The binder covers a patch on a cation transporter from Pirellulaceae, or possibly on one domain of it, where a helix lies beside the exposed edge of a β-strand. It is a nanobody, numbered here sequentially along its chain, as is the target. All structures and outcomes below are model predictions, and none has been checked by experiment.

Target sequence: MSTIVKRTSYVSISAALLIALLASSQSHAETKSRVTTTITVGEMCGGCVKQIIARFDKVKEVAKIHCDIQTKSVVLYPAKNIRLSPAKLWETMESIGKHPLKLVGPDGTFTSKPKKN

Starting nanobody: QVQLQESGGGLVQAGGSLRLSCAASGGTFNIATMGWFRQAPGKEREFVAASRWYDDSTYYADSVRGRFTISRDNAKNTVYLEMNSLKPEDTAVYYCAASLGVVFSVSRPDSYDFWGQGTQVTVSS

Modelled complex:
Amino acid sequence: MSTIVKRTSYVSISAALLIALLASSQSHAETKSRVTTTITVGEMCGGCVKQIIARFDKVKEVAKIHCDIQTKSVVLYPAKNIRLSPAKLWETMESIGKHPLKLVGPDGTFTSKPKKN
Amino acid sequence: QVQLQESGGGLVQAGGSLRLSCAASGGTFNIATMGWFRQAPGKEREFVAASRWYDDSTYYADSVRGRFTISRDNAKNTVYLEMNSLKPEDTAVYYCAASLGVVFSVSRPDSYDFWGQGTQVTVSS
């Protein structure tokens, strides 16, 4: 008559472990940041930052940009209901002479120029 | 984590003036965009003004242009909203907002990462 508790315990343990793993991978505010695209470059200076910001200010699909000189990175935030094109973002960086080393976004990780859709 | 604290709200007669302050504290102080939004009862939060650090640009909603002035004290990580010629329609809770990034569409609340608790401004006729 004690076997009922064992079945309930097994189901509860398995469900809790799966929920905890899913929760830890998906419950963070960092899930929202995965909508962003991060481009890493070889050189980043104050002048580079200004040039990059000024160029993306003209791109209506980008709502916000964050450049970090220490990590040599550009984080691009899409406008509402927009999915940024990896190929277009890469081309935009190249158009101002900033050659991406890596691009990470919702469409994956690229270490060379993405193909156009 | 960046925390924002508004101050300077209160009750004022129409035609009067108030100056709001928003001080940023905690975390990294590389704030690139700060703005003011307001929300009257039963209405959506609306844009008032913004300041972008990278090019010193300022932006205003049409309803406040010429009457309100946004400014910054970089040494204190503080943004101000000087409100002149106040009207009863300016009655709202005023919120300070900030982003570590440069916001291109400054009027969109979803572009800002940090928000203050709000300060009440009441303009009596």
């Amino acid at each position: 008559m004690s076997t009922i508790v064992k079945r309930t315990s097994y189901v509860s343990i398995s469900a809790a472990l799966l929920i905890a793993l899913l929760a830890s991978s998906q419950s963070h505010a960092e899930t929202k940041s995965r909508v962003t695209t991060t481009i890493t470059v070889g050189e980043m200076c104050g002048g580079c930052v200004k040039q990059i910001i000024a160029r993306f200010d003209k791109v209506k699909e980008v709502a916000k940009i964050h450049c970090d000189i220490q990590t040599k990175s550009v984080v691009l935030y899409p406008a509402k209901n927009i999915r940024l094109s990896p190929a277009k973002l890469w081309e935009t960086m190249e158009s101002i002479g900033k050659h991406p080393l890596k691009l990470v976004g919702p469409d994956g990780t690229f270490t060379s120029k993405p193909k156009k859709n | 984590q960046v925390q924002l604290q508004e101050s300077g709200g209160g009750l004022v007669q129409a035609g009067g003036s108030l100056r709001l302050s928003c001080a940023a504290s905690g975390g990294t102080f590389n704030i690139a965009t700060m703005g003011w939004f307001r929300q009257a009862p039963g209405k959506e939060r609306e844009f008032v003004a913004a300041s972008r650090w990278y090019d010193d640009s300022t932006y205003y909603a049409d309803s406040v242009r010429g009457r309100f002035t946004i400014s910054r004290d970089n040494a204190k990580n503080t943004v101000y909203l000087e409100m002149n010629s106040l009207k009863p329609e300016d009655t709202a809770v005023y919120y300070c907002a900030a982003s570590l990034g440069v916001v291109f569409s400054v009027s969109r609340p979803d572009s800002y990462d940090f928000w203050g608790q709000g300060t009440q401004v009441t303009v009596s006729s």

In the starting complex, CDR3 runs along the target strand, with V102 and F104 making backbone hydrogen bonds to target I65 and A63. CDR2 meets the helix at target I53 and D57.

## Mutant 1: S99N/D113N

In CDR3, S99 hydrogen bonds to target K64, and D113 forms a salt bridge with the same lysine. With S99N/D113N, predicted binding is much weaker, and no reliable pose emerges. Removing the charge and disturbing the hydrogen bond together probably leaves K64 poorly held, with nothing to compensate.

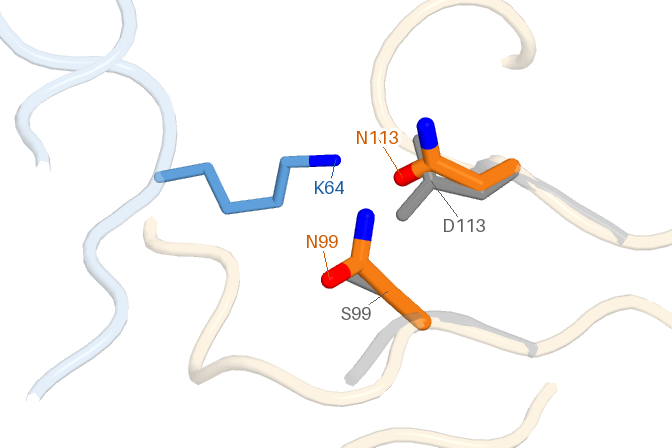
S99N/D113N laid onto the earlier pose near target K64, with old side chains gray, new ones orange and target residues blue. Dashes in these pictures mark polar contacts in a single prediction; the discussion ignores those that don't recur across predictions.

## Mutant 2: Y54W/S111G

Y54 in CDR2 rests against target I53, while S111 in CDR3 bonds to target K64 through its backbone. Y54W/S111G is predicted to bind worse than the starting design. The tryptophan keeps I53 and reaches target K50, and the glycine preserves the backbone bond. Binder F104 gains contact with K64 as binder R108 leaves target K80. These contacts do not clearly explain the decline.

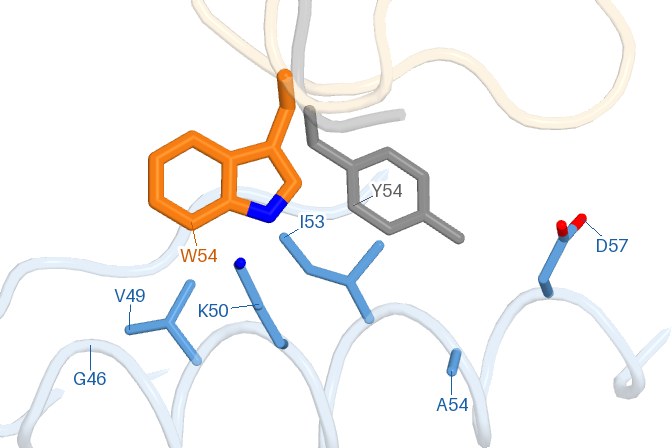
Y54W beside target K50, I53 and D57.

## Mutant 3: D110E/S111G

S111G returns, now paired with a replacement of D110, which only grazes target K80. D110E/S111G is predicted to stabilize the complex and becomes the best design so far. E110 makes no lasting contact, G111 keeps the bond to K64, and F104 and R108 change partners just as in mutant 2. The gain may come from loop conformation, since glycine allows more backbone angles. It also casts suspicion on the tryptophan in mutant 2.

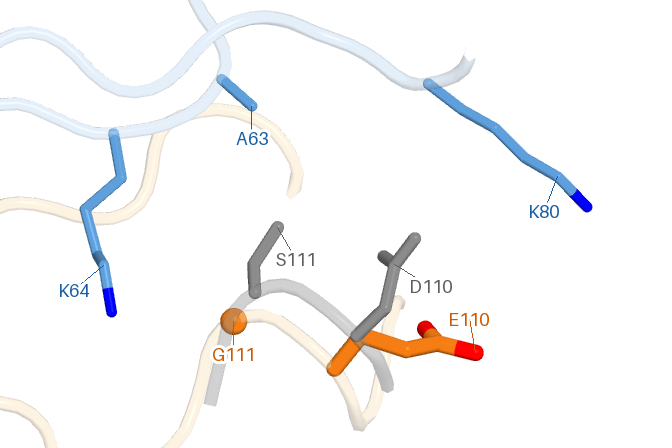
D110E/S111G with target A63, K64 and K80.

## Mutant 4: Y54K/D113H

Y54K/D113H replaces the ring lying on target I53 and the acid paired with target K64. Predicted binding is much weaker than for mutant 3, and the nanobody cannot be placed with confidence. The lost salt bridge may contribute, as may a new positive charge near target K50.

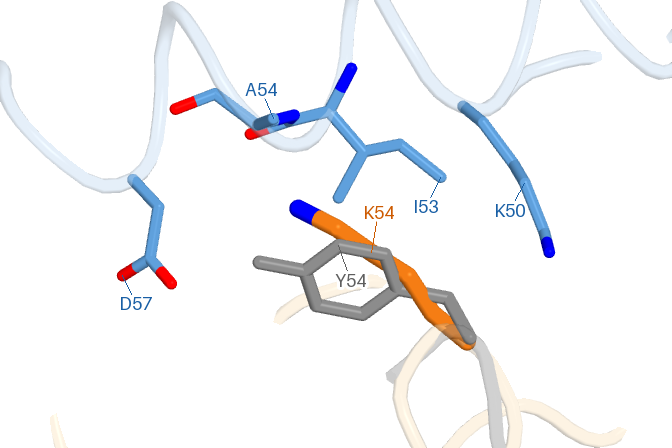
Y54K laid onto the earlier pose, near target K50, I53 and D57.

## Mutant 5: V102F/F104Y/G111A

V102 touches target I53, and F104 sits between helix and strand, against target I53, F56, D57 and V62 through I65. G111 holds its backbone bond to K64. V102F/F104Y/G111A is predicted to destabilize the complex greatly. F102 adds packing on I65, Y104 adds a hydrogen bond to the I53 backbone, and A111 keeps its bond, but binder R52 loses its salt bridge to target D57. The added bulk may push CDR2 out of position.

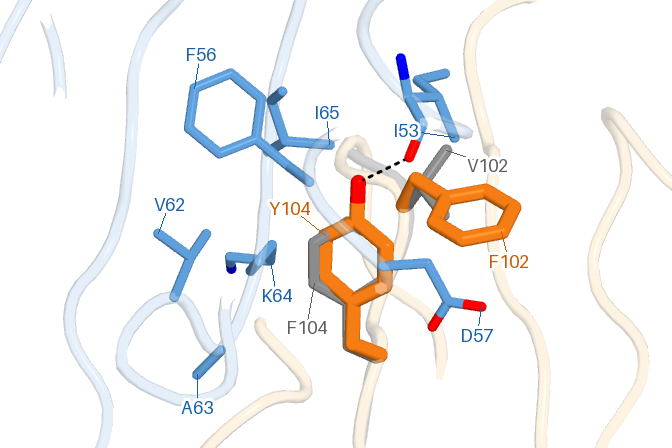
V102F/F104Y among target I53, F56, D57 and I65.

## Mutant 6: W53L/F104Y/E110D

W53L/F104Y/E110D changes the ring between helix and strand again, along with two binder residues that have no steady target partner. Predicted binding is essentially unchanged, so mutant 3 stays the best design so far. Y104 retains the phenylalanine's contacts and bonds to the target I53 backbone, while L53 and D110 remain unengaged. Tyrosine thus seems tolerated, which points to V102F or G111A as the trouble in mutant 5.

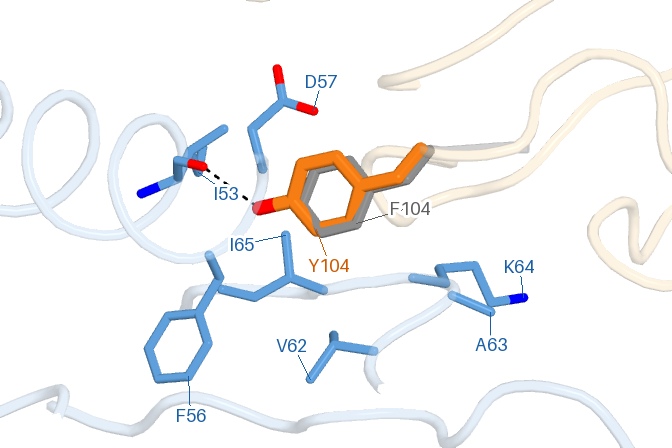
F104Y with target I53, F56, D57 and A63.

## Mutant 7: V102F/F104S

V102F/F104S enlarges the valine on target I53 and swaps the ring against target F56 for a small polar group. This mutant is predicted to bind much worse and has no dependable pose. Serine would leave the largely nonpolar groove unfilled, and a ring at 102 probably cannot stand in.

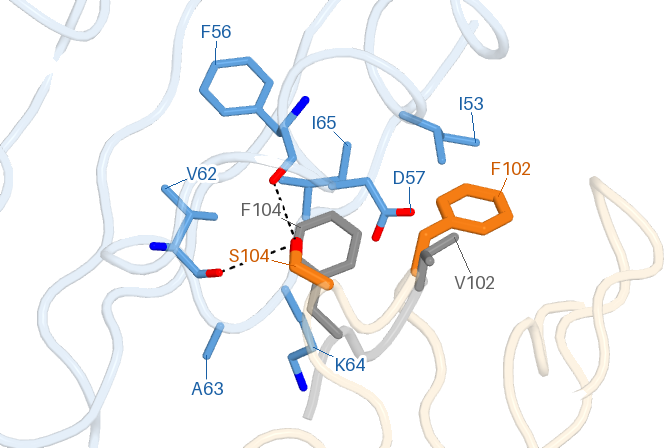
V102F/F104S near target I53, F56 and I65.

## Mutant 8: S99G/F104A/G111Y

In the best design so far, S99 only brushes target K64, G111 bonds to that lysine, and F104 fills the groove. S99G/F104A/G111Y makes predicted binding far weaker. The nanobody shifts, and A104 keeps only its packing and backbone bond with target A63. Y111 also lies on A63, without the K64 bond, and G99 has no stable partner. Emptying the groove is a likely cause, though not an isolated one.

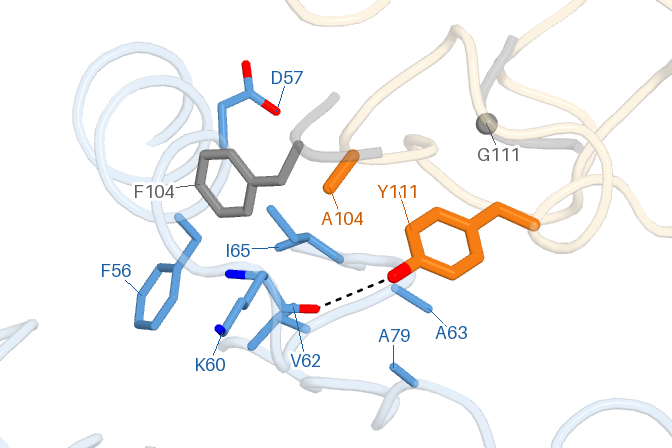
F104A/G111Y near target F56, V62 and A63.

## Mutant 9: R52S/S57E/F104I

Binder R52 pairs with target D57, binder S57 has no regular contact, and F104 occupies the groove. R52S/S57E/F104I is predicted to destabilize the complex severely, leaving no trustworthy pose. CDR2 loses a positive charge and gains a negative one near an acidic partner, and branched isoleucine may fit poorly where a flat ring lay.

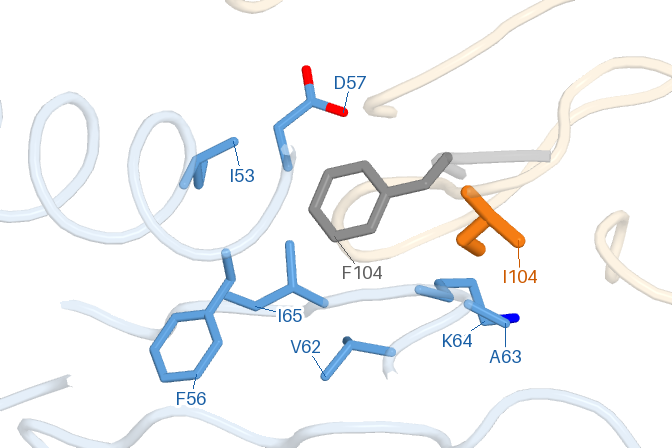
F104I laid onto the earlier pose, among target I53, F56 and V62.

## Mutant 10: Y54D/G101Y

Y54 lies on target I53, and G101 in CDR3 only skims target K64, I65 and H66. With Y54D/G101Y, predicted binding is stronger, and this replaces mutant 3 as the best design so far. The pose adjusts, with D54 still touching I53 and V102 now packing on I65. Y101 spreads over K64, I65, H66 and target V75. Covering sheet surface that glycine left bare is the likeliest benefit, although Y54D may share the credit.

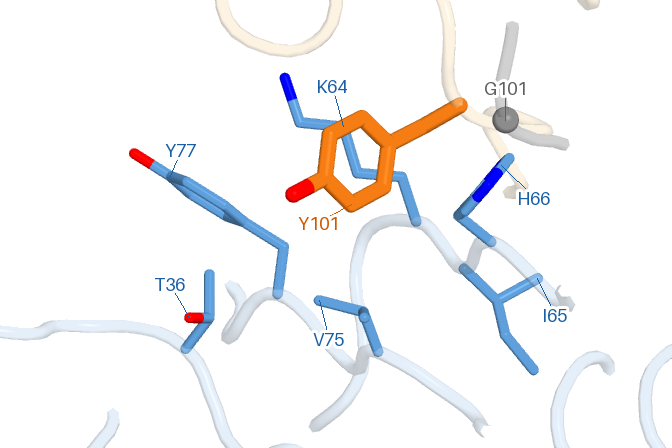
G101Y over target K64, I65, H66 and V75.

## Mutant 11: Y101G/F104L

Y101G/F104L takes the new ring off the target sheet and puts leucine in the groove. The mutant is predicted to bind worse than mutant 10. G101 again makes only glancing contact, and L104 keeps its backbone bond but no longer reaches target I53 or D57. In the shifted pose, binder V103 leaves target K64, and binder D55 settles on I53, close to the like charge of D57. Thinner packing and repulsion could both contribute.

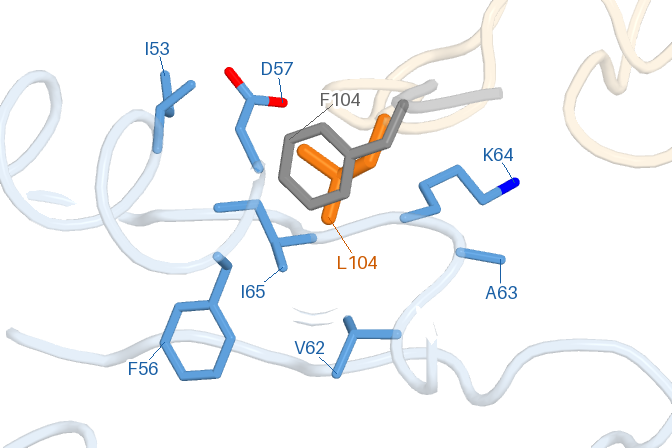
F104L with target I53, F56, D57 and V62.

## Mutant 12: F104L/G111P/D113I

F104L/G111P/D113I alters the ring in the groove together with the residues that give target K64 a backbone bond and a salt bridge. Predicted binding is much weaker, with no credible pose. Proline restricts the loop and isoleucine cannot pair with lysine, so CDR3 may lose both its shape and its hold on K64.

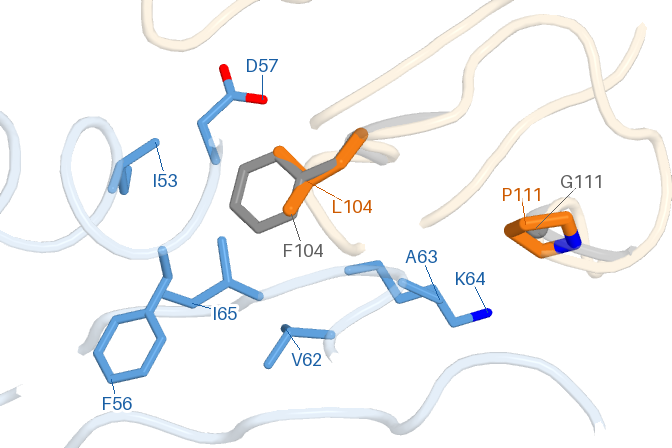
F104L/G111P laid onto the earlier pose, near target F56, A63 and K64.

## Mutant 13: Y101F/V102D/F104M

Y101 covers the target sheet, V102 packs on target I53 and I65, and F104 lies in the groove. Y101F/V102D/F104M is predicted to bind far worse, and its placement is uncertain. Burying an aspartate against two isoleucines is probably costly, and flexible methionine may be a poor substitute for the ring.

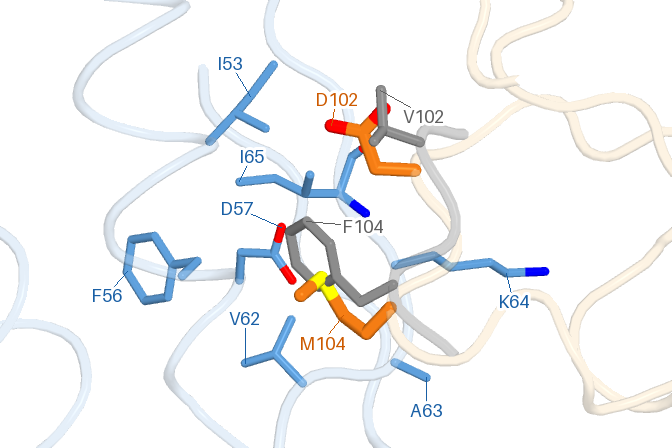
V102D/F104M laid onto the earlier pose, near target I53, F56 and I65.

## Mutant 14: Y101F/F104W

Y101F/F104W keeps both positions aromatic, removing the hydroxyl from the ring on target H66 and V75 and enlarging the ring against target F56. The pair is predicted to destabilize the complex greatly, and no convincing pose results. The indole may be too large for the groove, though an effect of Y101F cannot be excluded.

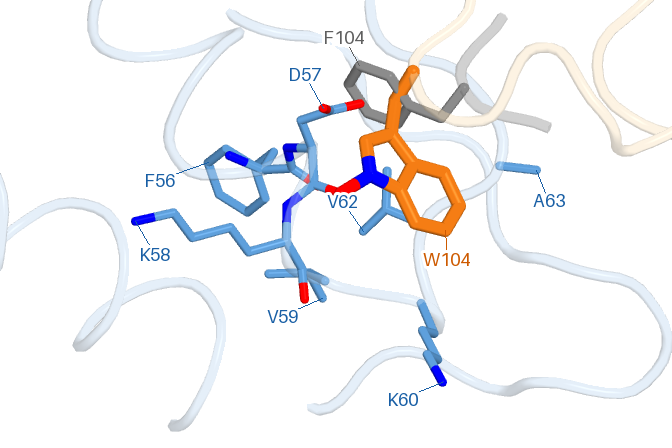
F104W near target F56, D57, V62 and A63.

## Mutant 15: R52F/V102D

R52 supplies the salt bridge to target D57, and V102 the nonpolar contact with target I53 and I65. For R52F/V102D, predicted binding is far weaker, without a well-defined pose. Both replacements appear mismatched, with a hydrocarbon ring facing an acid and an acid facing hydrocarbon.

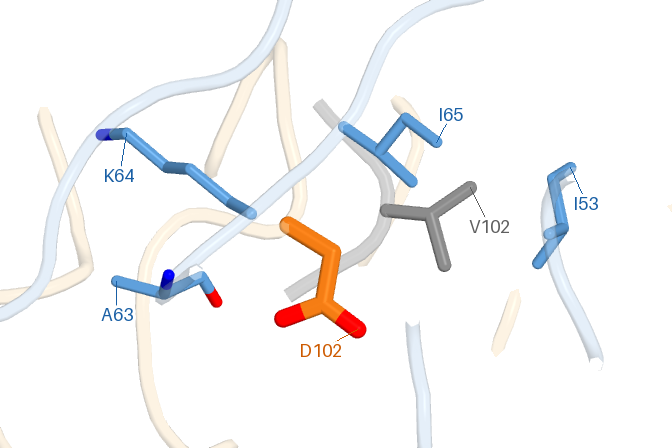
V102D laid onto the earlier pose, beside target I53 and I65.

## Mutant 16: V102F/F104L

V102F/F104L moves the aromatic ring from the groove to the valine's place on target I53 and I65. It is predicted to bind much worse. Both backbone bonds survive and F102 reaches target V49, but the pose shifts, L104 loses I53, and binder V103 comes off target K64. The surface seems to prefer the small side chain at 102 and the ring at 104.

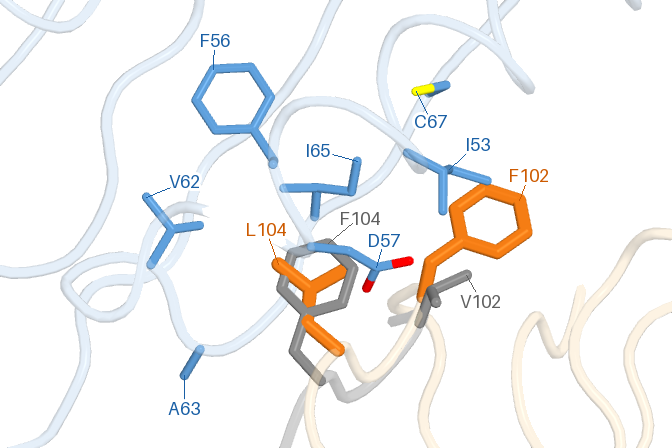
V102F/F104L among target I53, F56 and I65.

## Mutant 17: L100M/D113Y/F114L

In CDR3, L100 just grazes target H66, D113 pairs with target K64, and F114 has no consistent contact. L100M/D113Y/F114L is predicted to stabilize the complex relative to mutant 10, making it the best design so far. The pose shifts, and CDR3 engages a helix nearer the target's N-terminus. M100 packs on target S27, E30 and T31, with backbone bonds to E30 and H66. Y113 lies on target Q26 and E30, and L114 brushes Q26. Binder S99 now bonds to E30, and Y101 packs against it. This added surface probably outweighs the lost salt bridge, though no single replacement can be credited.

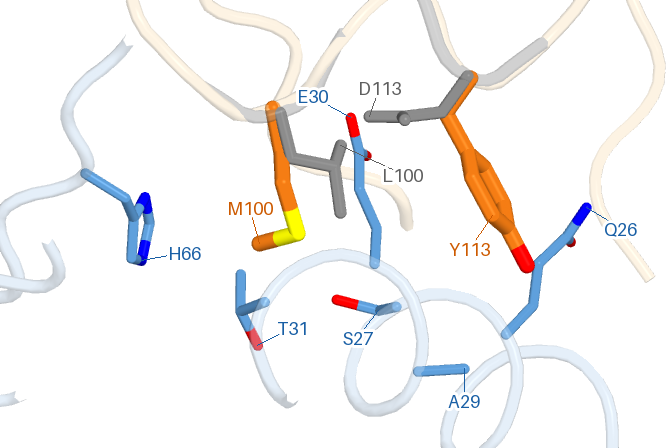
L100M/D113Y near target Q26, S27, E30 and T31, with the old binder laid onto the new pose.

## Mutant 18: R52L/Y101S/F104A

R52 pairs with target D57 and F104 fills the groove. Y101 now spans the sheet as far as target Y77 and hydrogen bonds to the backbone of target E30 and T31. With R52L/Y101S/F104A, predicted binding is much weaker and no secure pose is found. Losing the salt bridge and both rings probably leaves too little to anchor the nanobody.

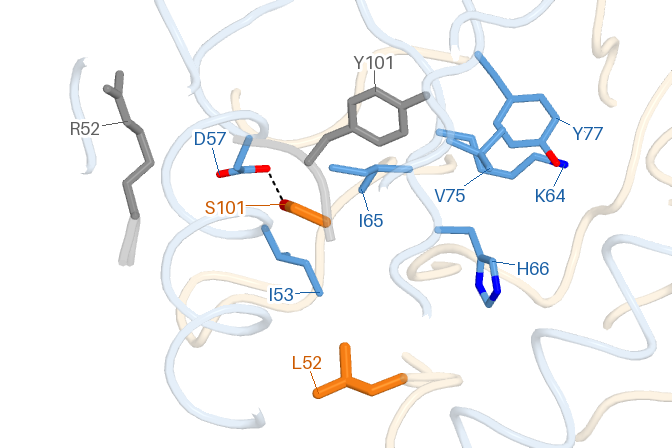
R52L/Y101S with target D57, H66, V75 and Y77.

## The resulting design

Mutant 17 is the best design overall, with a confidently modelled interface and far stronger predicted binding than the start. It carries Y54D/L100M/G101Y/D110E/S111G/D113Y/F114L, and F29 in CDR1 also touches target S27.

Final nanobody: QVQLQESGGGLVQAGGSLRLSCAASGGTFNIATMGWFRQAPGKEREFVAASRWDDDSTYYADSVRGRFTISRDNAKNTVYLEMNSLKPEDTAVYYCAASMYVVFSVSRPEGYYLWGQGTQVTVSS

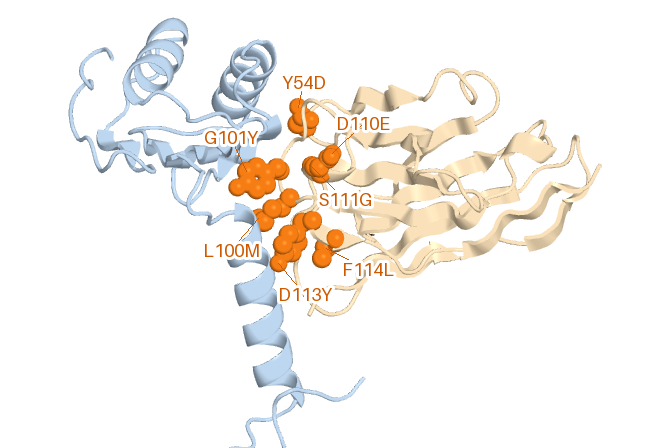
The final complex, with the target pale blue, the binder pale orange and side chains that differ from the start as orange spheres.

## What the target wants

The predictions favor a CDR3 that pairs its backbone with the target strand at A63 and I65. They favor phenylalanine at binder position 104, with tyrosine apparently tolerated, and a small nonpolar residue at 102 against target I53 and I65. Tyrosine at 101 covers the sheet, and arginine at 52 complements target D57. Methionine at 100 and tyrosine at 113, with serine at 99, extend the interface onto the helix around target E30, while glycine at 111 keeps a backbone bond to target K64.

The changes to avoid are small, aliphatic or oversized side chains at 104, a ring or an acid at 102, and loss of R52 or Y101. Giving up the salt bridge to K64 is favored only where new contacts take its place. Since every mutant combines replacements, these preferences for individual positions remain inferences.